# Antibody side chains at the surface of a DUF2442 protein

The target, a bacterial DUF2442 domain-containing protein: MFLHITAARYIDNYKVEVQFNNGRKGIADLAEVIKGPIFETLTDKNYFLLLKIDPDLETITWPNGIDIAPEYVYFQAFKNDPQLQDQFKTWGYVF

The starting antibody Fv: VH: QVQLVQSGAEVKKPGASVKVSCKAFGYTFTSYIIHWVRQAPGQGLEWVGWIRTYSGYTNYAQKFQGRVTMTRDTSISTAYMELSRLRSDDTAVYYCARDRGYPSRFNIWGQGTMVTVSS VL: DIQMTQSPSSVSASVGDRVTIACRASEWISSRLNWYQQRPGKAPQLLIYARSRLQSGVPSRFSGSGSGTDFTLTINSLQPEDFATYYCQQFGYLRWTFGGGTKLEIK

Computed backbone of the complex, before any changes:
């Protein structure tokens, strides 16, 4: 089953509270992901605040068309969950 | 200006290995994933795997697990795909392609490298 | 793995025709579907990504639609340069899968 985000709410800085179609809810810290060159516009917190759910891909998006993979948001929200480490290795996010 | 340039055609015998290179120009190599896709003569496209150029992490199609190795050299902006224990049905054009990022899409392709495996 | 089934495998059409090409996923993939064009002897070229988003430089006569498991590429008013093979591709969290292709031939 493909993972998708059903709700997202700005918390503060670059943190977003997210709910997934598997029923899990967590806070994703996106500070590291937005340092890449594609995400440069998101470093402006006033622009970051404009996040919403992309109705087609069912993930977080911004007005300039940047999307983030829901699997990566899930990783950021739950990266310390010991039961998920094998899944994150399979996704290529951890070693 | 943005382009991927691949190494030249290869002819190999069954049981040998081949290593195809893919050099990036005109963009920051480590900011994008490189995928490898092959196409046997007269056939469709088949995904082989990807490499995250910054970290070197890889993910391979199950069919190629144990026979393919993808690497990169960031100092020369070059990705590599090595396929071992070649057999005749590995004869194909091998493409590298740049993934633009999520949503995943291959917007820049190399010109392709023909690998022929014949006894 | 997610299997992508394209139909028809080939289609004959004339310049000016409207053509539709179908792609079906073996399971629900949301809108994670791209379309590529490949001319003989050339690398594939991206036409449409994320179901309906037109790649820069692609003519507006190309459009994509569908959702979930059933997707369609539509070419309005075929031009001579449109006679090529078309591939759909799903992009998932683990694997990327291409459809078998649809060859569009001149009638």
């Amino acid at each position: 089953m493909f993972l998708h985000i059903t709700a997202a709410r700005y918390i503060d800085n670059y943190k977003v509270e997210v709910q997934f179609n598997n029923g899990r809810k967590g806070i994703a810290d996106l500070a590291e992901v937005i340092k890449g060159p594609i995400f440069e516009t998101l470093t402006d917190k006033n622009y970051f605040l404009l996040l919403k759910i992309d109705p087609d891909l069912e993930t977080i998006t911004w007005p300039n068309g940047i999307d983030i993979a829901p699997e990566y948001v899930y990783f950021q929200a739950f990266k310390n969950d010991p039961q998920l480490q094998d899944q994150f290795k399979t996704w290529g996010y951890v070693f | 200006q943005v382009q991927l340039v691949q190494s030249g055609a290869e002819v190999k015998k069954p049981g040998a290995s081949v290593k195809v290179s893919c050099k990036a120009f005109g963009y920051t190599f480590t900011s994008y994933i490189i995928h490898w896709v092959r196409q046997a003569p007269g056939q469709g496209l088949e995904w082989v795997g990807w490499i995250r150029t910054y970290s070197g992490y890889t993910n391979y199609a199950q069919k190629f697990q144990g026979r393919v190795t993808m690497t990169r050299d960031t100092s020369i902006s070059t990705a590599y795909m090595e396929l071992s224990r070649l057999r005749s049905d590995d004869t194909a054009v091998y493409y590298c392609a740049r993934d633009r990022g999520y949503p995943s899409r291959f917007n820049i392709w190399g010109q392709g490298t023909m690998v022929t495996v014949s006894s | 793995d997610i299997q992508m089934t394209q139909s028809p495998s080939s289609v004959s059409a004339s310049v000016g025709d409207r053509v539709t090409i179908a792609c079906r996923a073996s399971e629900w993939i949301s809108s994670r579907l791209n379309w590529y064009q490949q001319r003989p002897g050339k690398a594939p070229q991206l036409l449409i990504y994320a179901r309906s988003r037109l790649q820069s430089g692609v003519p507006s006569r190309f459009s994509g639609s569908g959702s979930g498991t059933d997707f369609t590429l539509t070419i309005n008013s075929l031009q001579p340069e449109d006679f090529a093979t078309y591939y759909c591709q799903q992009f998932g969290y683990l694997r990327w899968t291409f459809g078998g292709g649809t060859k569009l031939e001149i009638k």

The site includes target Phe2 and Ile38, an acidic patch around Leu57, and the tail from Thr90 to Phe95. Binder residues carry VH or VL, and numbering runs sequentially along each chain. All structures and outcomes here are computed, and none has been tested experimentally.

## The VH loops and the central patch

If the starting design acquires VH p.Tyr32Phe/p.Pro103Tyr, which way does binding move?

Prediction: Sharply downward. Originally, VH Tyr32 rests on target Ile38, and VH Pro103 on target Leu57 and Asp67. The candidate cannot be placed reliably. Losing proline's rigidity may unsettle the loop, though either substitution could be responsible.

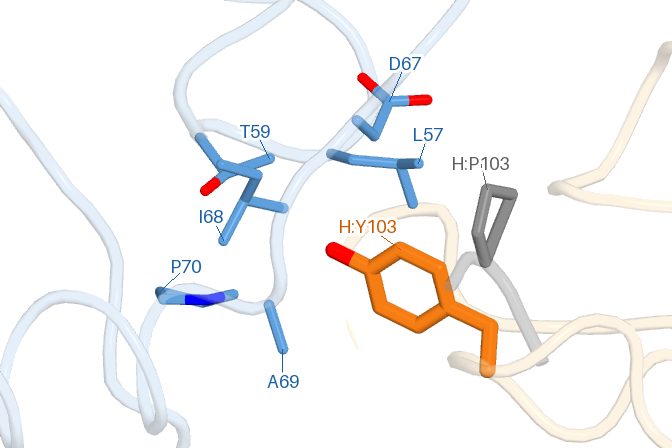
VH p.Pro103Tyr overlaid on the earlier pose, old side chain gray and new orange, with target residues including Leu57 and Asp67 in blue. Dashes in these pictures mark polar contacts in a single prediction; some don't hold up in repeat predictions, and the text doesn't count them.

How would you characterise the effect of VH p.Tyr102Val/VL p.Phe91Ile?

Prediction: Greatly impaired binding. VH Tyr102 lies across target Leu57 and Asp67 through Pro70, while VL Phe91 grazes target Phe2 and Leu57. The new contacts are uncertain, but valine seems too small to cover the tyrosine's patch.

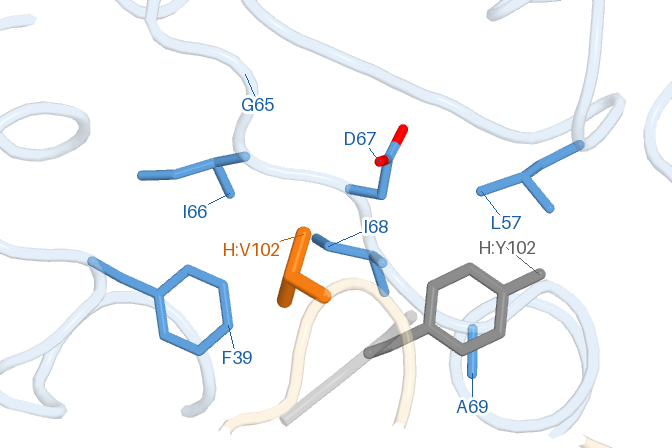
VH p.Tyr102Val overlaid on the earlier pose, near target Leu57, Asp67 and Ile68.

Does VH p.Trp50Arg leave the target bound more firmly?

Prediction: No, less firmly. VH Trp50 only brushes target Trp91, and no dependable arrangement emerges with arginine. So light a contact explains little; perhaps the ring supports neighbouring loops.

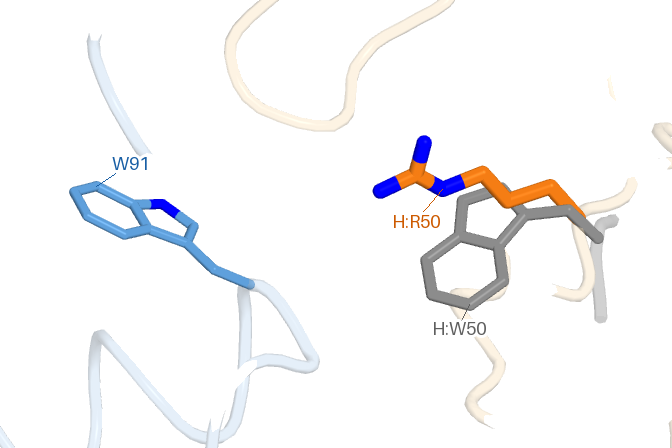
VH p.Trp50Arg beside target Trp91.

## The VL loops and their VH neighbours

Does VL p.Tyr93Asp disrupt association?

Prediction: No, association is about the same. The tyrosine lies against target Phe2, Glu71 and Trp91, which aspartate scarcely reaches. A new hydrogen bond from VH Asn59 to the backbone of target Thr90 may compensate. The starting design remains the current lead.

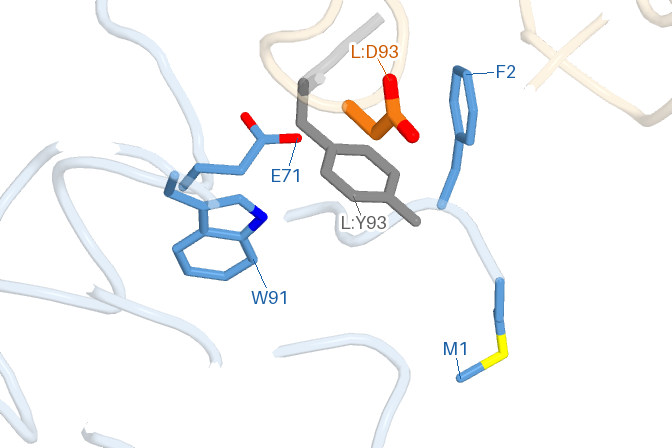
VL p.Tyr93Asp with target Phe2, Glu71 and Trp91.

How does binding shift with VL p.Ala50Leu?

Prediction: It likely weakens. VL Ala50 sits against target Leu57. The candidate's placement is uncertain, but a space that suits a methyl group may be too tight for leucine.

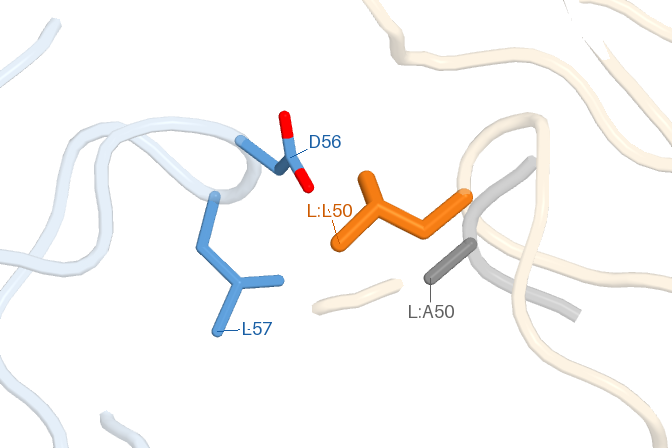
VL p.Ala50Leu beside target Asp56 and Leu57.

Suppose the current lead acquires VH p.Tyr57Arg/p.Tyr102Met: where does binding go?

Prediction: Far downward. VH Tyr57 contacts target Val94 and Phe95, and VH Tyr102 covers the central patch. The replacements yield no trustworthy complex, possibly because flexible chains stand in poorly for flat rings.

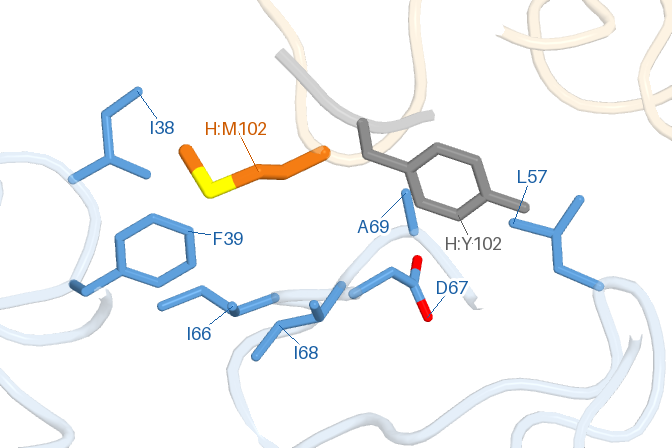
VH p.Tyr102Met overlaid on the earlier pose, near target Ile38, Leu57 and Asp67.

What is the binding outcome of VL p.Arg53Lys/p.Leu94Gly?

Prediction: Impaired binding. VL Arg53 forms salt bridges with target Asp54 and Asp67, and VL Leu94 touches target Thr90; the new contacts are unresolved. Lysine keeps the charge but may span the acids less well, while glycine removes a packing side chain.

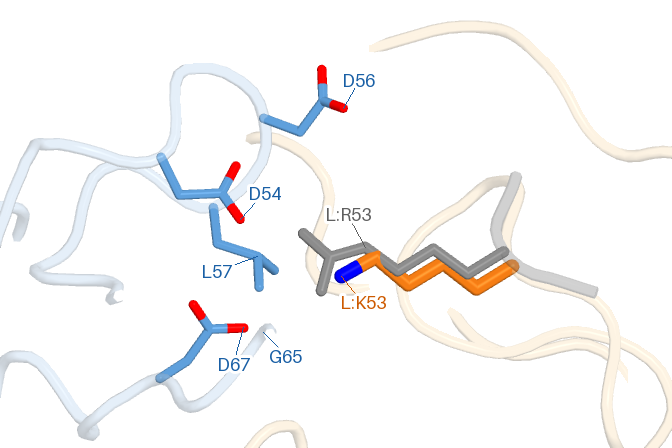
VL p.Arg53Lys among target Asp54, Asp56 and Asp67.

Would you expect a firmer hold with VH p.Tyr102Trp/VL p.Ser30Tyr?

Prediction: No, a looser one. VH Tyr102 occupies the central patch, and VL Ser30 hydrogen-bonds to the backbone of target Asp56. Both side chains grow, so crowding is plausible, but the modelled complex is too uncertain to show it.

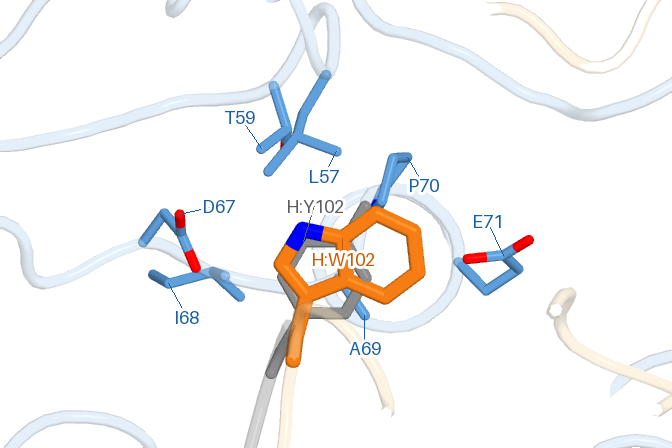
VH p.Tyr102Trp with target Leu57, Thr59 and Asp67 through Glu71.

## The target's tail and the central patch

Does VH p.Tyr57His/VL p.Ser52Lys disrupt association?

Prediction: No, association is promoted, and this candidate becomes the current lead. VH His57 keeps the contact with target Phe95 and trades Val94 for Gly92. VL Lys52 just reaches target Asp56, where serine had no stable contact, and VL Ser31 gains a hydrogen bond to that aspartate. A smaller ring may suit the tail, or added positive charge the acidic patch.

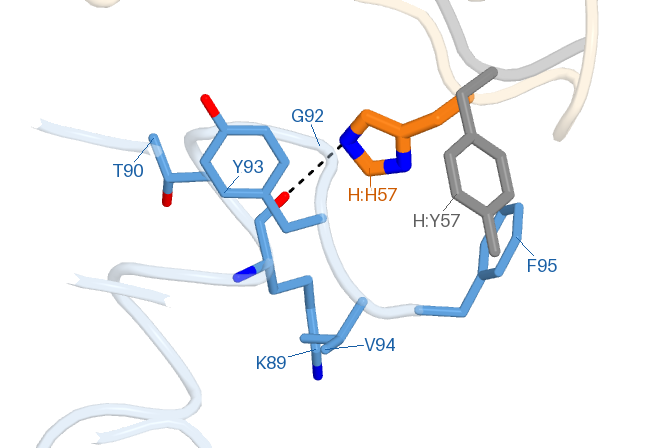
VH p.Tyr57His near target Gly92, Val94 and Phe95.

How does binding shift if the binder takes on VH p.Tyr32Ile/p.Pro103Trp?

Prediction: It likely weakens. VH Ile32 loses the tyrosine's contact with target Ile38. VH Trp103 extends beyond proline's footprint onto target Thr59 and Ile68 through Pro70, and its backbone hydrogen-bonds to Asp67. However, VH Tyr102 loses target Thr59, Asp67 and Pro70, suggesting that the neighbouring rings compete for one surface.

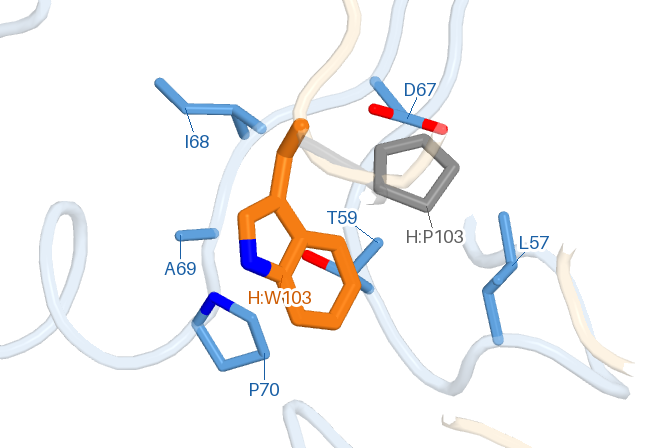
VH p.Pro103Trp with target Leu57, Thr59 and Asp67 through Pro70.

If the current lead acquires VH p.Arg52Gln/p.Pro103Ile, which way does binding move?

Prediction: Steeply downward. VH Arg52 hydrogen-bonds to the backbone of target Trp91 and Gly92 and leans on Tyr93; VH Pro103 meets target Leu57 and Asp67. The candidate has no convincing placement, perhaps because glutamine falls short of the tail or isoleucine alters the loop.

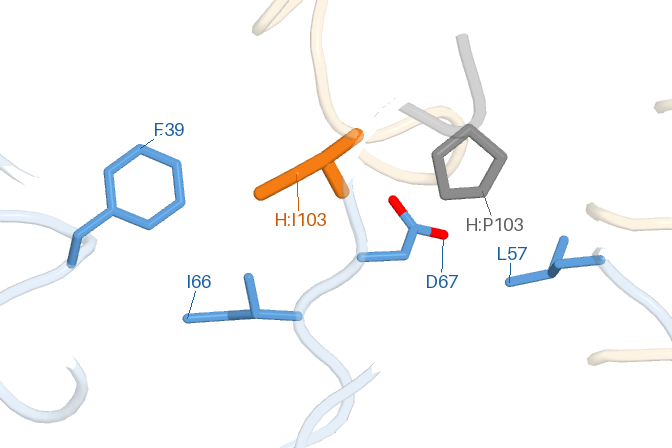
VH p.Pro103Ile near target Phe39, Leu57 and Asp67.

How would you characterise VH p.Arg52Ser/p.Ser55Arg?

Prediction: Severely impaired binding. VH Arg52 holds the tail's backbone, and VH Ser55 touches target Phe95. The new geometry is unreliable, but a nearby arginine apparently cannot replace the original, and may itself crowd the tail.

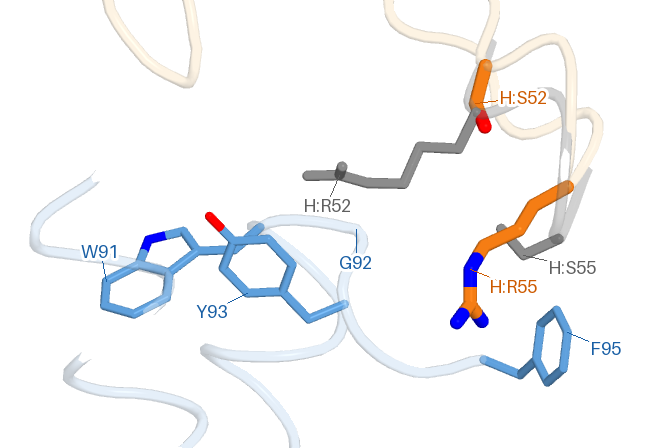
VH p.Arg52Ser/p.Ser55Arg with target Trp91, Gly92, Tyr93 and Phe95.

## Target Phe2, Ile38 and the VH rings

Is the target held more firmly with VL p.Gly92Val?

Prediction: Yes, more firmly, making this the current lead. Glycine hardly meets target Phe2, whereas valine packs against it, plausibly burying more of the ring. VL Trp28 replaces VL Ile29 on that ring. VL Arg32 moves its hydrogen bond from the backbone of target Leu3 to that of Leu57, where it also packs, and VL Ser31 loses its added bond.

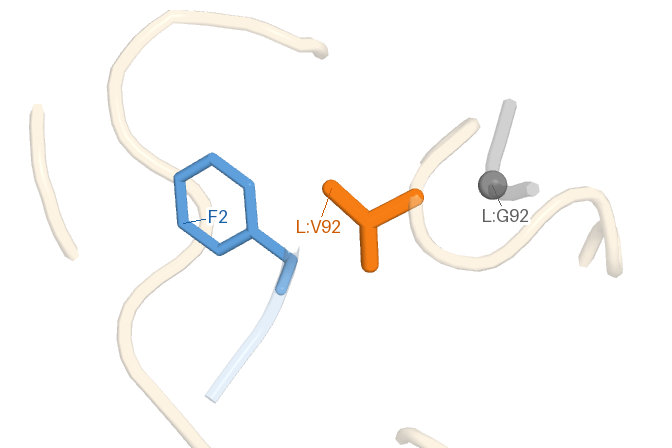
VL p.Gly92Val beside target Phe2.

Does VH p.Tyr32Thr/p.Tyr102Phe disrupt association?

Prediction: Yes, association is weakened. VH Phe102 keeps the tyrosine's contacts across the central patch, while VH Thr32 gives up a faint touch on target Ile38. VL Ala50 replaces VL Arg32 in packing against target Leu57. These small changes do not clearly explain the decline.

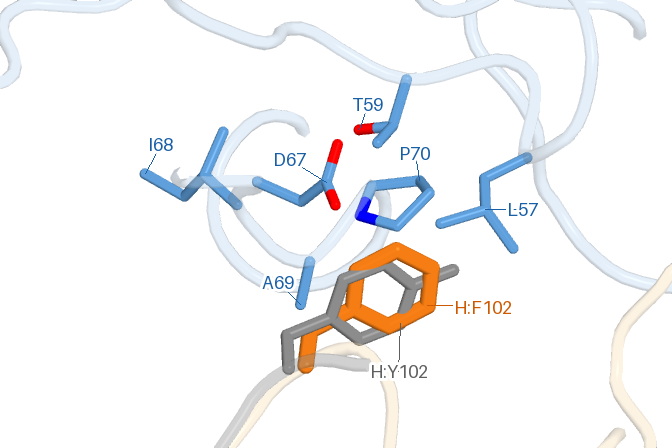
VH p.Tyr102Phe with target Leu57, Thr59 and Asp67 through Pro70.

How does binding shift with VH p.Arg100Phe/p.Tyr102Phe?

Prediction: It probably strengthens, and both substitutions enter the current lead. VH Phe102 again preserves the central contacts, and VH Phe100 meets target Ile38 as arginine did. VL Ser31 regains its bond to target Asp56; VL Arg32 regains the backbone of target Leu3 but stops packing against Leu57. Comparison with the previous candidate suggests that nonpolar target Ile38 prefers a ring to a charge, although VH position 32 differs too.

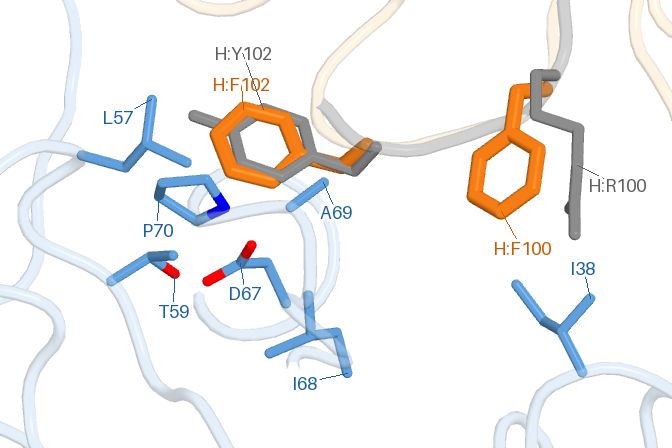
VH p.Arg100Phe/p.Tyr102Phe near target Ile38, Leu57 and Asp67.

Suppose the current lead acquires VH p.Tyr32Phe/p.His57Tyr: where does binding go?

Prediction: Downward, most likely. VH His57 by now hydrogen-bonds to the backbone of target Gly92 and Val94. Tyrosine still touches target Gly92 and Phe95 but lacks those bonds, and VH Ser55 loses target Phe95. VH Phe32 settles on target Pro37, where tyrosine skimmed Pro37 and Ile38. The losses at the tail are a plausible cause, though not an isolated one.

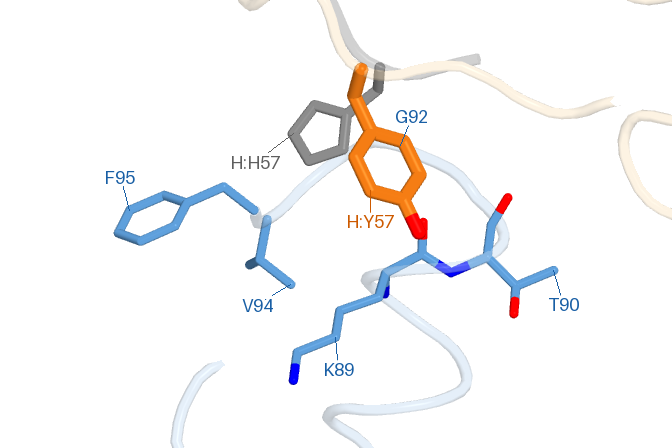
VH p.His57Tyr near target Gly92, Val94 and Phe95.

## The whole interface

The best candidate carries VH p.Tyr57His/p.Arg100Phe/p.Tyr102Phe and VL p.Ser52Lys/p.Gly92Val, and is predicted to bind far better than the start.

Its sequence: VH: QVQLVQSGAEVKKPGASVKVSCKAFGYTFTSYIIHWVRQAPGQGLEWVGWIRTYSGHTNYAQKFQGRVTMTRDTSISTAYMELSRLRSDDTAVYYCARDFGFPSRFNIWGQGTMVTVSS VL: DIQMTQSPSSVSASVGDRVTIACRASEWISSRLNWYQQRPGKAPQLLIYARKRLQSGVPSRFSGSGSGTDFTLTINSLQPEDFATYYCQQFVYLRWTFGGGTKLEIK

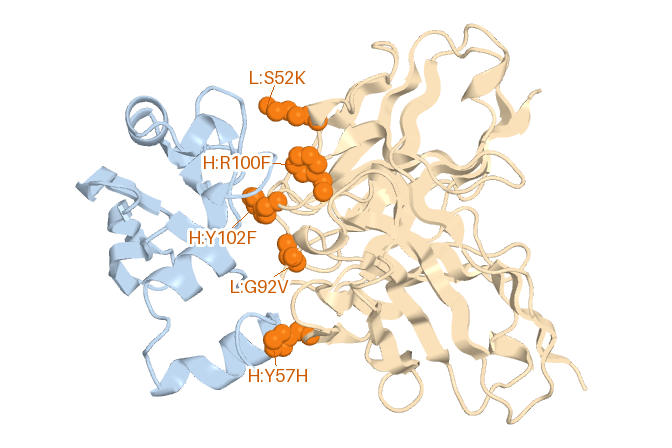
The final complex, target pale blue and binder pale orange, with side chains that differ from the start as orange spheres.

What does this target want? The predictions favor nonpolar packing: valine at VL 92 against target Phe2, phenylalanine at VH 100 against target Ile38, and phenylalanine or tyrosine at VH 102, beside VH Pro103, over the central patch. Only the valine's benefit is shown in isolation.

They also favor hydrogen bonds to the tail's backbone from VH Arg52 and VH His57, and positive charge facing target Asp54, Asp56 and Asp67, chiefly from VL Arg51 and VL Arg53. VL position 93 tolerates aspartate in the starting design.

They disfavor leucine at VL 50 and arginine at VH 50. Candidates that replace VH Tyr32, VH Arg52 or VH Pro103, or put valine, methionine or tryptophan at VH 102, also fare worse, though always with a second substitution that may share the blame.